The target was a DUF4878 domain-containing protein from Fusobacterium.

Target sequence: MKKISFLIIFLLFIGCSNVQNKNTDKINNLKICEKYCDNWELEKLESELQKIQNKDLEKKFKECLEEKKFYKKELDNFLRTLTISIKNNQILEIEDRFENNISNRKIIDILKNSNFSGVNIVFSKPKFYKKTAKNKVAFLFLEEVIYLSLEYEIIDGEWRITRVKDGRE

Starting nanobody, numbered sequentially like the target: EVQLQESGGGLVQAGGSLRLSCAASGRTFRINFMGWFRQAPGKEREFVAEIFWNGGSTYYADSVKGRFTISRDNAKNTVYLQMNSLKPEDTAVYYCAAELRFAWFTYYWGQGTQVTVSS

Predicted structure:
């Protein structure tokens, strides 16, 4: 045997709200499903999935797990694309992946008006929250290092950069 | 080092205009952005306007958009802030700021110039 703001955002990717609520056990299962579908610890989700005997709840957890695997990989892909675009002076080709705000527009201006082909760009491992993620990036110049903090959100099914900040703090 | 000298502050009636200037000296070849921040009594310093030095792109806080215009004279290493339709809420110390190449989000600051808008 056995659900259930940011809840609105969650409904845009993962359908824990689609779990049928026919009795007290299904209500409890909805609360459990919502709790796990906010969690990005995939190994823990896989472990908990193996323990589920409720067929409807098992399906929802599988969908949740697969969606999170997909978006973790999509962020990795986006960071690789971002690195390539910066190094090849092609940042304007992915400008729509930046939400329109002052700090993002300033960074795009910097990136499009300088040569980064010889600069090592290193991202830290992202930390994931419900629909958002955060990490840091280091730009490694010959004699200087610049750190930025990056914030991301899944918007219209894709990761977008929502904020760029000084990464030294 | 980059040094910043501000001028043009003062007292003005609501609805009036002022023009602030800020001249940069020293290692000015390192300037990436120049602009203005302000600090009202009891409040944190807030962004007002900034210009990308070589590209000319401009950036404004929502509270001043349409009323303030930032411009530059690269030959004089000087940035200007034309402030029109001034409101009492614009009363603050205005600080010139320069952001340097290779030190993103690191600012050199001027000493500040008082702008007072009376009703």
């Amino acid at each position: 045997m056995k659900k259930i703001s940011f809840l609105i955002i969650f409904l845009l990717f993962i359908g824990c709200s689609n779990v049928q609520n026919k009795n007290t056990d299904k209500i409890n299962n909805l609360k459990i499903c919502e709790k796990y579908c906010d969690n990005w610890e995939l190994e823990k989700l896989e472990s908990e999935l193996q323990k589920i005997q409720n067929k409807d709840l098992e399906k929802k957890f599988k969908e949740c797990l697969e969606e999170k695997k997909f978006y973790k990989k999509e962020l990795d892909n986006f960071l690789r694309t971002l690195t390539i675009s910066i190094k090849n002076n092609q940042i304007l080709e992915i400008e729509d992946r930046f939400e329109n705000n002052i700090s993002n527009r300033k960074i795009i201006d910097i990136l499009k008006n300088s040569n980064f082909s010889g600069v090592n760009i290193v991202f830290s491992k992202p930390k994931f929250y419900k629909k958002t993620a955060k990490n840091k990036v280091a730009f490694l110049f010959l004699e200087e290092v610049i750190y930025l903090s990056l914030e991301y959100e899944i918007i219209d099914g894709e990761w977008r950069i929502t904020r760029v900040k000084d990464g030294r703090e | 080092e980059v040094q910043l000298q501000e001028s043009g502050g003062g007292l003005v009636q609501a609805g009036g205009s002022l023009r602030l200037s800020c001249a940069a000296s020293g290692r000015t070849f390192r300037i990436n952005f120049m602009g203005w921040f302000r600090q009202a009594p009891g409040k944190e310093r807030e962004f007002v306007a900034e210009i990308f030095w070589n590209g000319g792109s401009t950036y404004y806080a929502d509270s001043v958009k349409g009323r303030f215009t930032i411009s530059r004279d690269n030959a004089k290493n000087t940035v200007y802030l034309q402030m029109n339709s001034l409101k009492p809420e614009d009363t603050a110390v205005y600080y010139c700021a320069a952001e340097l190449r290779f030190a993103w989000f690191t600012y050199y600051w001027g000493q500040g110039t008082q702008v007072t808008v009376s009703s």

All structures and binding effects described here came from computation rather than measurement.

The first mutant changed the binder's F to D at position 33, in CDR1, and Y to W at position 59, in CDR2. F33 had rested against target K106 and I110, while Y59 had lain along target I102, R105 and K106 and hydrogen-bonded to D109. The pair was predicted to diminish binding greatly. No reliable structure emerged, but burying a charge and enlarging a well-fitted ring could each have been costly.

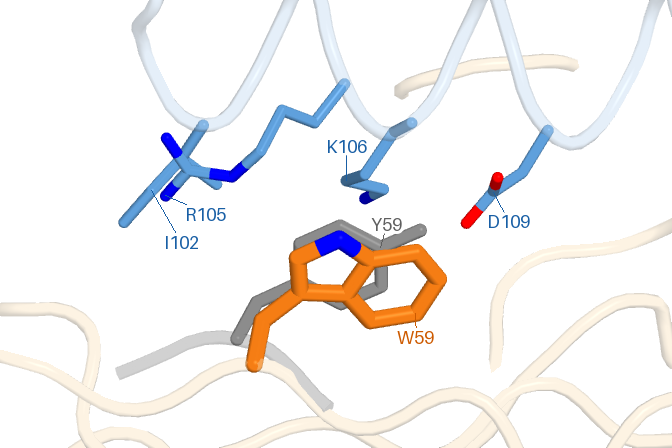
Y to W at position 59 near target I102, R105, K106 and D109, with the old side chain gray, the new one orange and the target blue. Dashes in these pictures mark polar contacts in a single prediction; the text follows the consensus of the predictions, so the two can differ.

In CDR3, the next mutant made the replacements W to I at position 104 and T to R at position 106. W104 had covered target I110, F116, F139, I146 and L148, and T106 had hydrogen-bonded to target R168. Computed binding went up, and this became the best design so far. I104 kept target I110, I146 and L148, while R106 formed a salt bridge with target D166 despite the like charge of R168 nearby. The new ion pair, a more comfortable hydrophobic fit, or both may have helped.

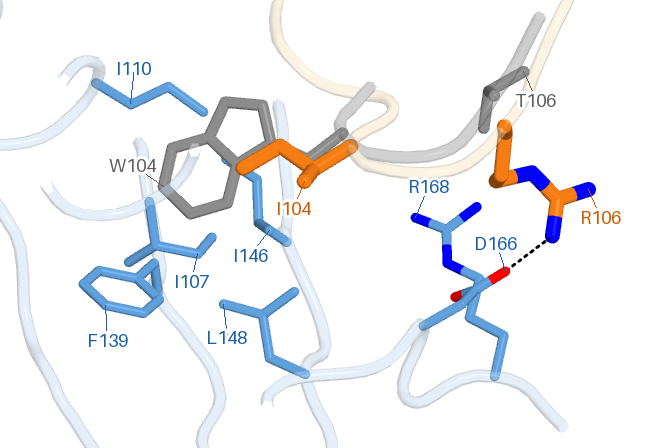
W to I at position 104 and T to R at 106, with target I110, I146, L148, D166 and R168.

Then came F to Y at position 52, Y to F at 59, F to Y at 102 and I to L at 104. Binder F52 had touched target D109 and N113, Y59 had bonded to target D109, F102 had met target F141, E144 and I146, and I104 had filled the patch around target L148. The mutant was a much poorer predicted binder. Positions 102 and 104 kept their partners, but Y52 only grazed the target and F59 lacked the hydroxyl for D109, a plausible part of the loss.

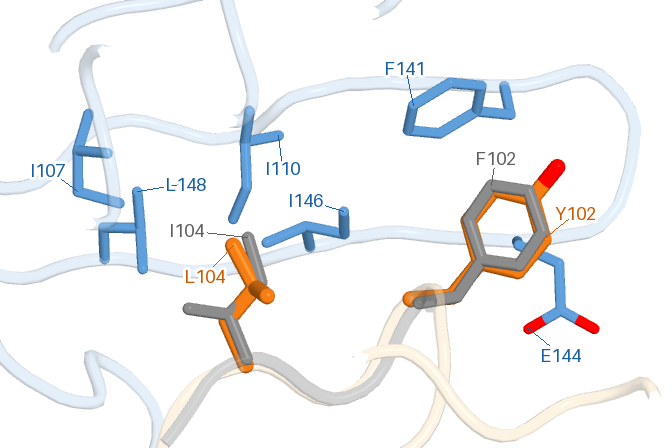
I to L at position 104 and F to Y at 102, with target I110, F141, E144, I146 and L148.

Another mutant combined F to I at position 33, E to D at 50 and F to L at 102. The binder's rings had contacted target I110 and F141, respectively, and its E50 had formed a salt bridge with target K106. These replacements were predicted to destabilize the complex severely. The binding position was uncertain, though the smaller side chains may have fallen short of their partners.

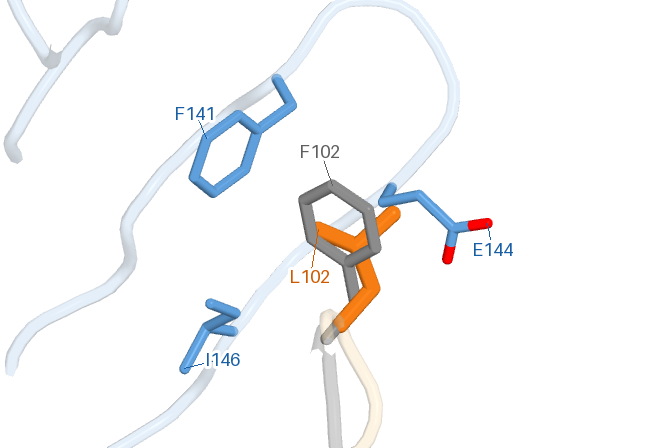
F to L at position 102, overlaid on the earlier complex near target F141, E144 and I146.

N to F at position 32 was tried with two reversions, I to W at 104 and R to T at 106. Binder N32 had brushed target I110, I104 had sat against it, and R106 had paired with target D166. Computed binding went down sharply. F32 reached target I110, W104 spread over a wider hydrophobic surface, and T106 hydrogen-bonded to target D166 and R168. The lost salt bridge may have mattered, and broader contact was evidently no guarantee of a better prediction.

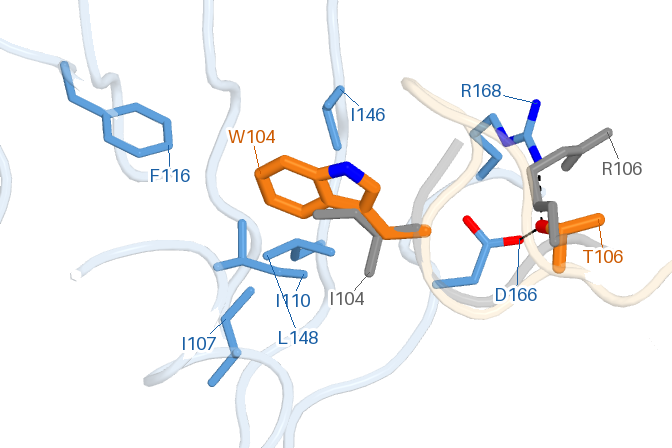
I to W at position 104 and R to T at 106, with target I110, F116, L148, D166 and R168.

The next replacements were F to M at position 33, Y to H at 59 and F to I at 102. The first two binder rings had flanked target K106, and the third had leaned on target F141 and I146. This mutant was predicted to bind far more weakly. It had no dependable placement, perhaps because the new side chains could not reproduce the broad, flat surfaces of the old ones.

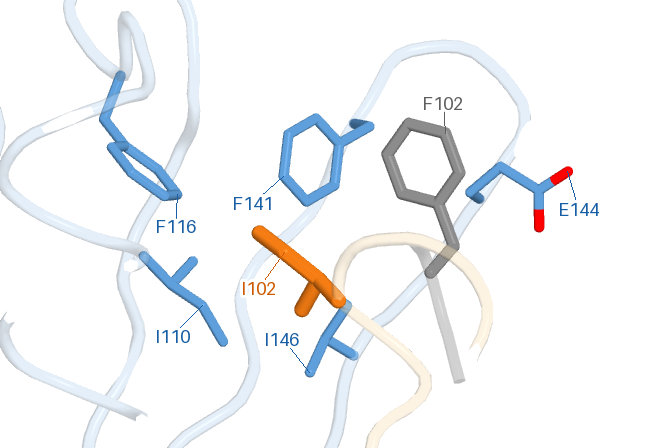
F to I at position 102, overlaid on the earlier complex near target F141, E144 and I146.

One mutant carried Y to K at position 59, E to K at 99 and Y to E at 107. All had touched target K106: binder Y59 by packing, E99 by a salt bridge and Y107 by a hydrogen bond. Predicted binding fell steeply. The structure was unresolved, but new lysines beside the target's lysine would probably have brought repulsion.

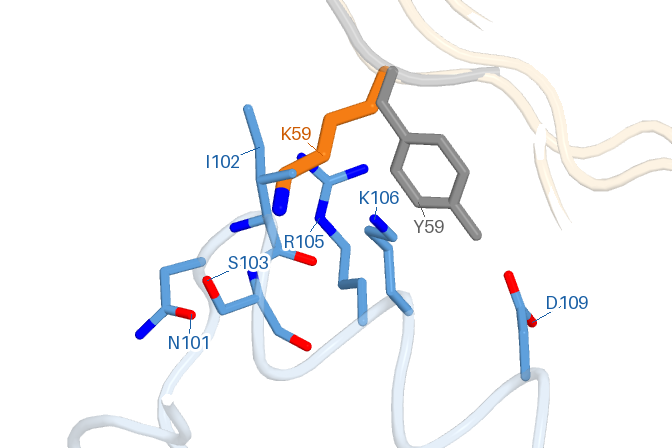
Y to K at position 59, overlaid on the earlier complex near target I102, R105, K106 and D109.

F to W at position 33 was paired with F to A at 52. Binder F33 had met target K106 and I110, and F52 had met D109 and N113 on the same helix. The result was a far poorer predicted binder. No trustworthy arrangement was found; tryptophan may have crowded one spot while alanine left the other uncovered.

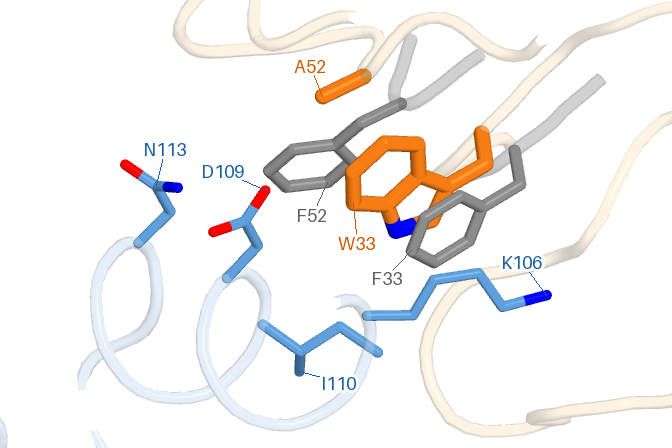
F to W at position 33 and F to A at 52, with target K106, D109, I110 and N113.

The following mutant changed N to G at position 54, G to D at 56, R to F at 101 and A to R at 103. None of these binder residues had made steady contact with the target. The set was predicted to boost binding and was carried forward. F101 settled against target I110, S114, F116, F141 and I146, while G54 skimmed target N113 and D56 and R103 found no steady partner. Elsewhere, binder R30 bonded to target S114, N32 and F52 packed against target I110, and framework F47 left target I102. Covering hydrophobic surface with F101 seemed the likeliest benefit, although it was not tested alone.

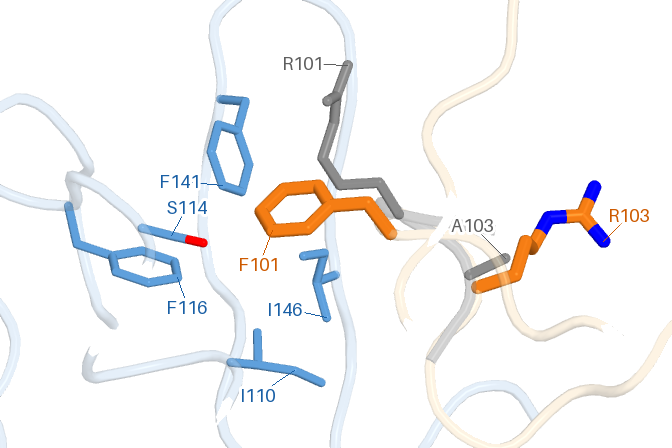
R to F at position 101 and A to R at 103, with target I110, S114, F116, F141 and I146.

Next were F to Y at position 33, F to E at 52, F to Y at 102 and Y to E at 107. Binder F33 and F52 had shared target I110, F102 had touched target F141, and Y107 had bonded to target K106. Computed binding dropped greatly. The complex could not be modelled with confidence, though E52 might have repelled the neighboring target D109.

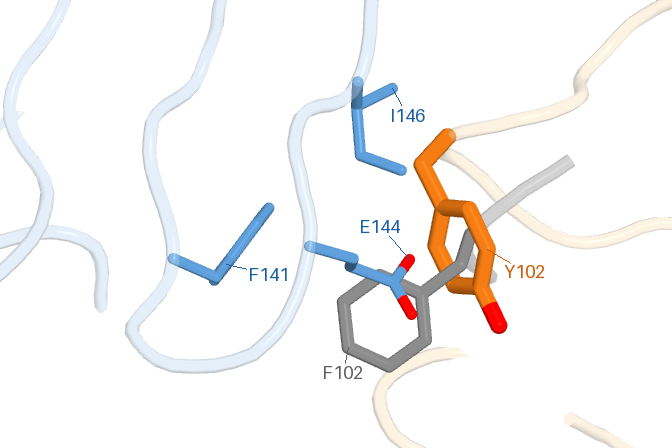
F to Y at position 102, with target F141, E144 and I146.

A further mutant had F to R at position 52, F to T at 101 and F to V at 105. Binder F52 and F101 had bordered target I110, and F105 had nestled among target S103, I107, L148, V164, K165 and D166. It was predicted to bind much more weakly. No clear structure resulted, and removing these rings probably left too little hydrophobic cover.

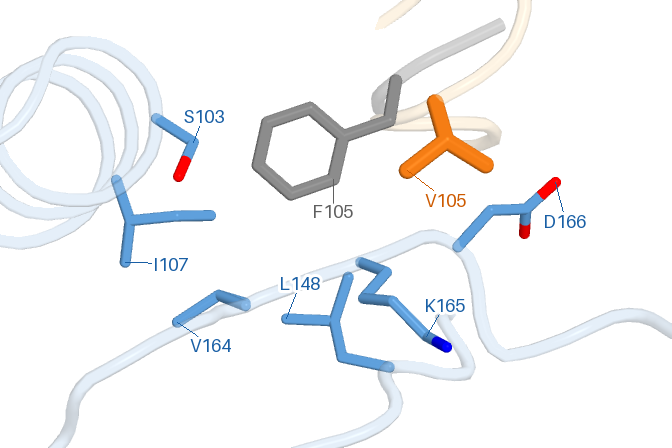
F to V at position 105, overlaid on the earlier complex near target I107, L148, V164 and D166.

S to A at position 57 came with Y to G at 59, I to E at 104 and R to H at 106. Binder S57 and Y59 had hydrogen-bonded to target D109, I104 had touched target I110, I146 and L148, and R106 had paired with target D166. The combination was predicted to destabilize the complex strongly. Its geometry was uncertain, but losing both hydroxyls and putting an acid on a nonpolar patch were likely penalties.

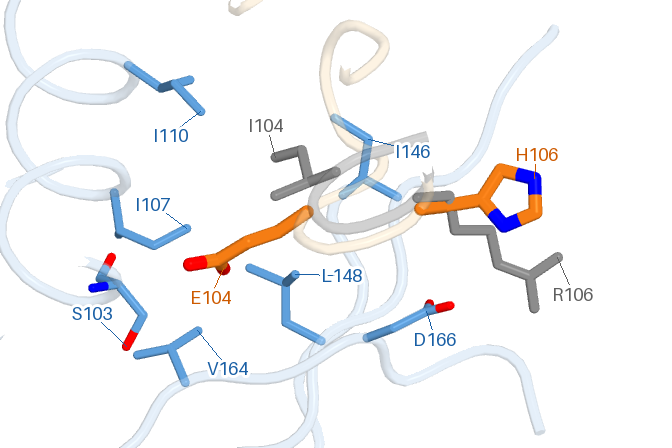
I to E at position 104 and R to H at 106, overlaid on the earlier complex near target I110, L148 and D166.

Another mutant replaced F to H at position 33, F to Y at 52 and F to G at 101, where the binder's rings had clustered around target I110. Computed binding went far down. H33 kept the old partners and Y52 hydrogen-bonded to target N113 and the D109 backbone, but G101 made no steady contact, and binder F102 shifted from target E144 toward F116. Emptying the space at 101 probably outweighed the new bonds.

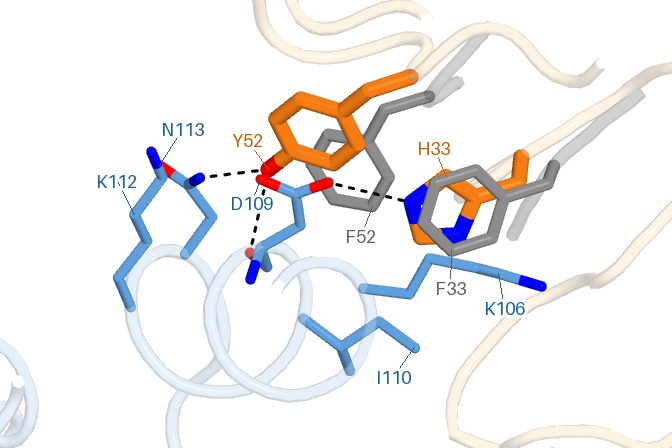
F to Y at position 52 and F to H at 33, with target K106, D109, I110 and N113.

Within CDR2, F to Y at position 52 was joined by S to R at 57. Binder F52 had lain over target D109, I110 and N113, and S57 had bonded to D109. This was predicted to diminish binding substantially. No convincing placement emerged; arginine could in principle pair with aspartate, but may have been too long for the serine's place.

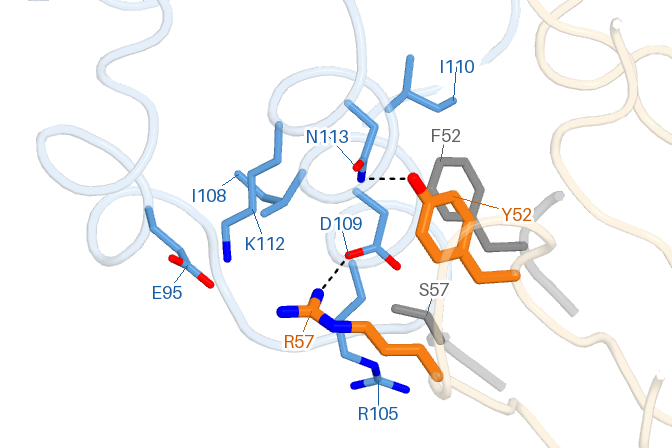
F to Y at position 52 and S to R at 57, with target R105, D109, I110 and N113.

The next mutant introduced E to W at position 50, F to Y at 52, Y to D at 59 and F to D at 105. Binder E50 had paired with target K106, F52 and Y59 had contacted target D109, and F105 had covered target L148 and V164. It was a far poorer predicted binder. The structure was unreliable, but the E50 salt bridge was necessarily gone, and the new acids risked repelling target D109 and D166.

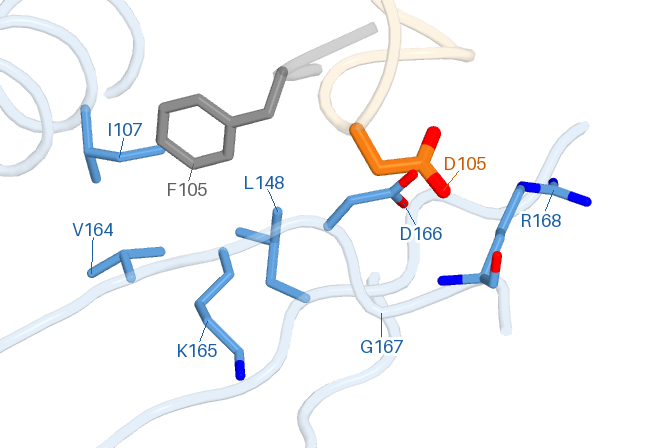
F to D at position 105, overlaid on the earlier complex near target I107, L148, V164 and D166.

F to W at position 33, E to D at 50 and F to Y at 101 followed. Binder F33 and E50 had engaged target K106, and F101 had occupied the patch by target F116 and F141. Predicted binding decreased sharply. With no secure structure the cause stayed open, though even chemically similar side chains may have had the wrong dimensions here.

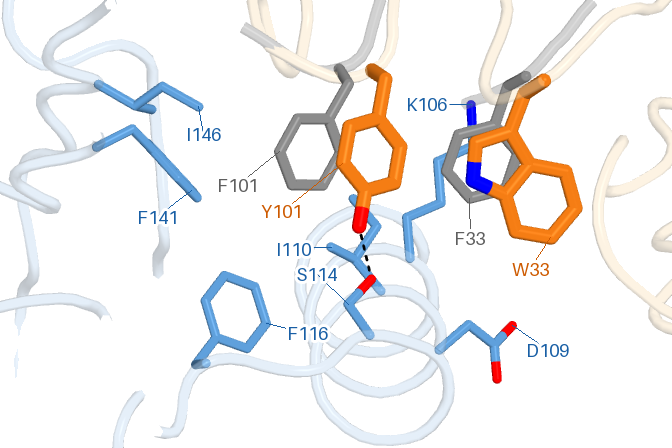
F to Y at position 101 and F to W at 33, with target K106, I110, F116 and F141.

Another pair was G to Y at position 54 and I to L at 104. Binder G54 had scarcely reached target N113, while I104 had touched target I110, I146 and L148. The mutant was predicted to bind more weakly. Both positions kept the same partners, and binder R106 lost its packing against target D166, so the contacts offered little explanation.

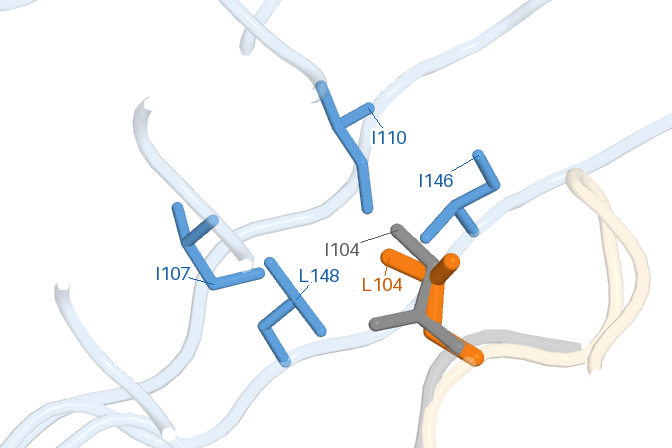
I to L at position 104, with target I107, I110, I146 and L148.

R to S at position 30 was combined with N to I at 32 and F to Y at 52. Binder R30 had hydrogen-bonded to target S114, N32 had touched target I110, and F52 had spanned target D109, I110 and N113. The mutant was predicted to bind more tightly and became the best design so far. S30 had no steady partner, I32 rested on target I110, and Y52 hydrogen-bonded to the backbone of target D109. Binder F47 regained target I102, while Y107 lost its bond to target K106, among other shifts. Isoleucine probably suited I110 better than asparagine had. Y52 had also appeared in several poorer mutants, so its own contribution remained unclear.

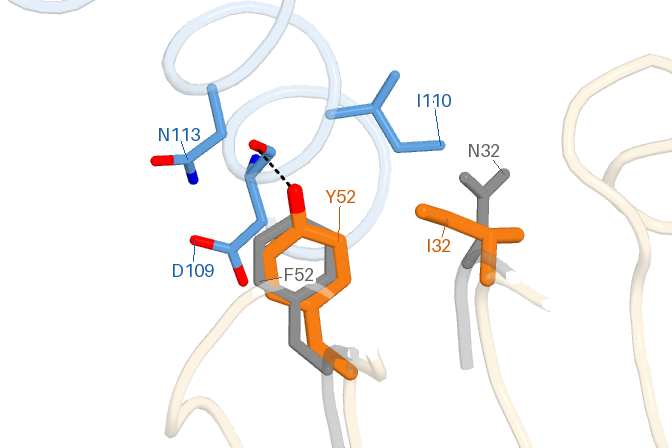
F to Y at position 52 and N to I at 32, with target D109, I110 and N113.

This was the best design overall, a far better predicted binder than the start, with a confidently modelled interface. It carried the replacements S30, I32, Y52, G54, D56, F101, R103, I104 and R106.

Final sequence: EVQLQESGGGLVQAGGSLRLSCAASGRTFSIIFMGWFRQAPGKEREFVAEIYWGGDSTYYADSVKGRFTISRDNAKNTVYLQMNSLKPEDTAVYYCAAELFFRIFRYYWGQGTQVTVSS

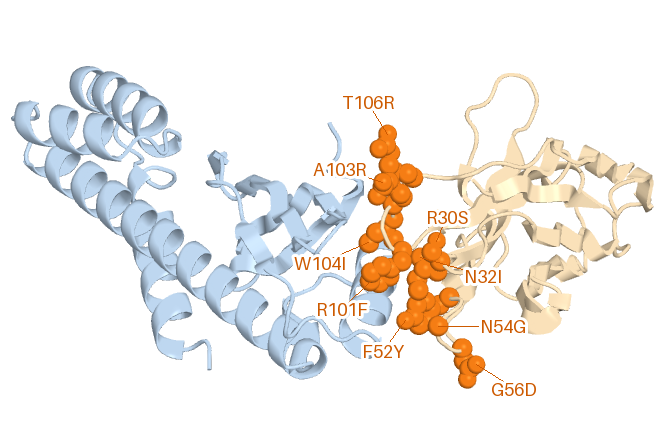
The final complex, with the target pale blue, the binder pale orange and side chains that differ from the start as orange spheres.

The predictions favored hydrophobic cover for the target's helix and neighboring strands: binder I32 and F33 at target I110, F101 and F102 at target F141 and I146, a compact I104 between target I110 and I146, and F105 at target I107, L148 and V164. They also favored matched polar partners, with binder E50 and E99 at target K106, R106 at target D166, and the hydroxyls of S57 and Y59 plus an aromatic ring at 52 around target D109.

The predictions disfavored mutants that shrank these rings, put charges on nonpolar patches or disturbed the partners of target K106 and D109. Every mutant that altered binder F33, E50, Y59, F102 or F105 was a much poorer predicted binder. Because replacements always came in groups, these preferences were inferred from patterns, and none was established for a single residue.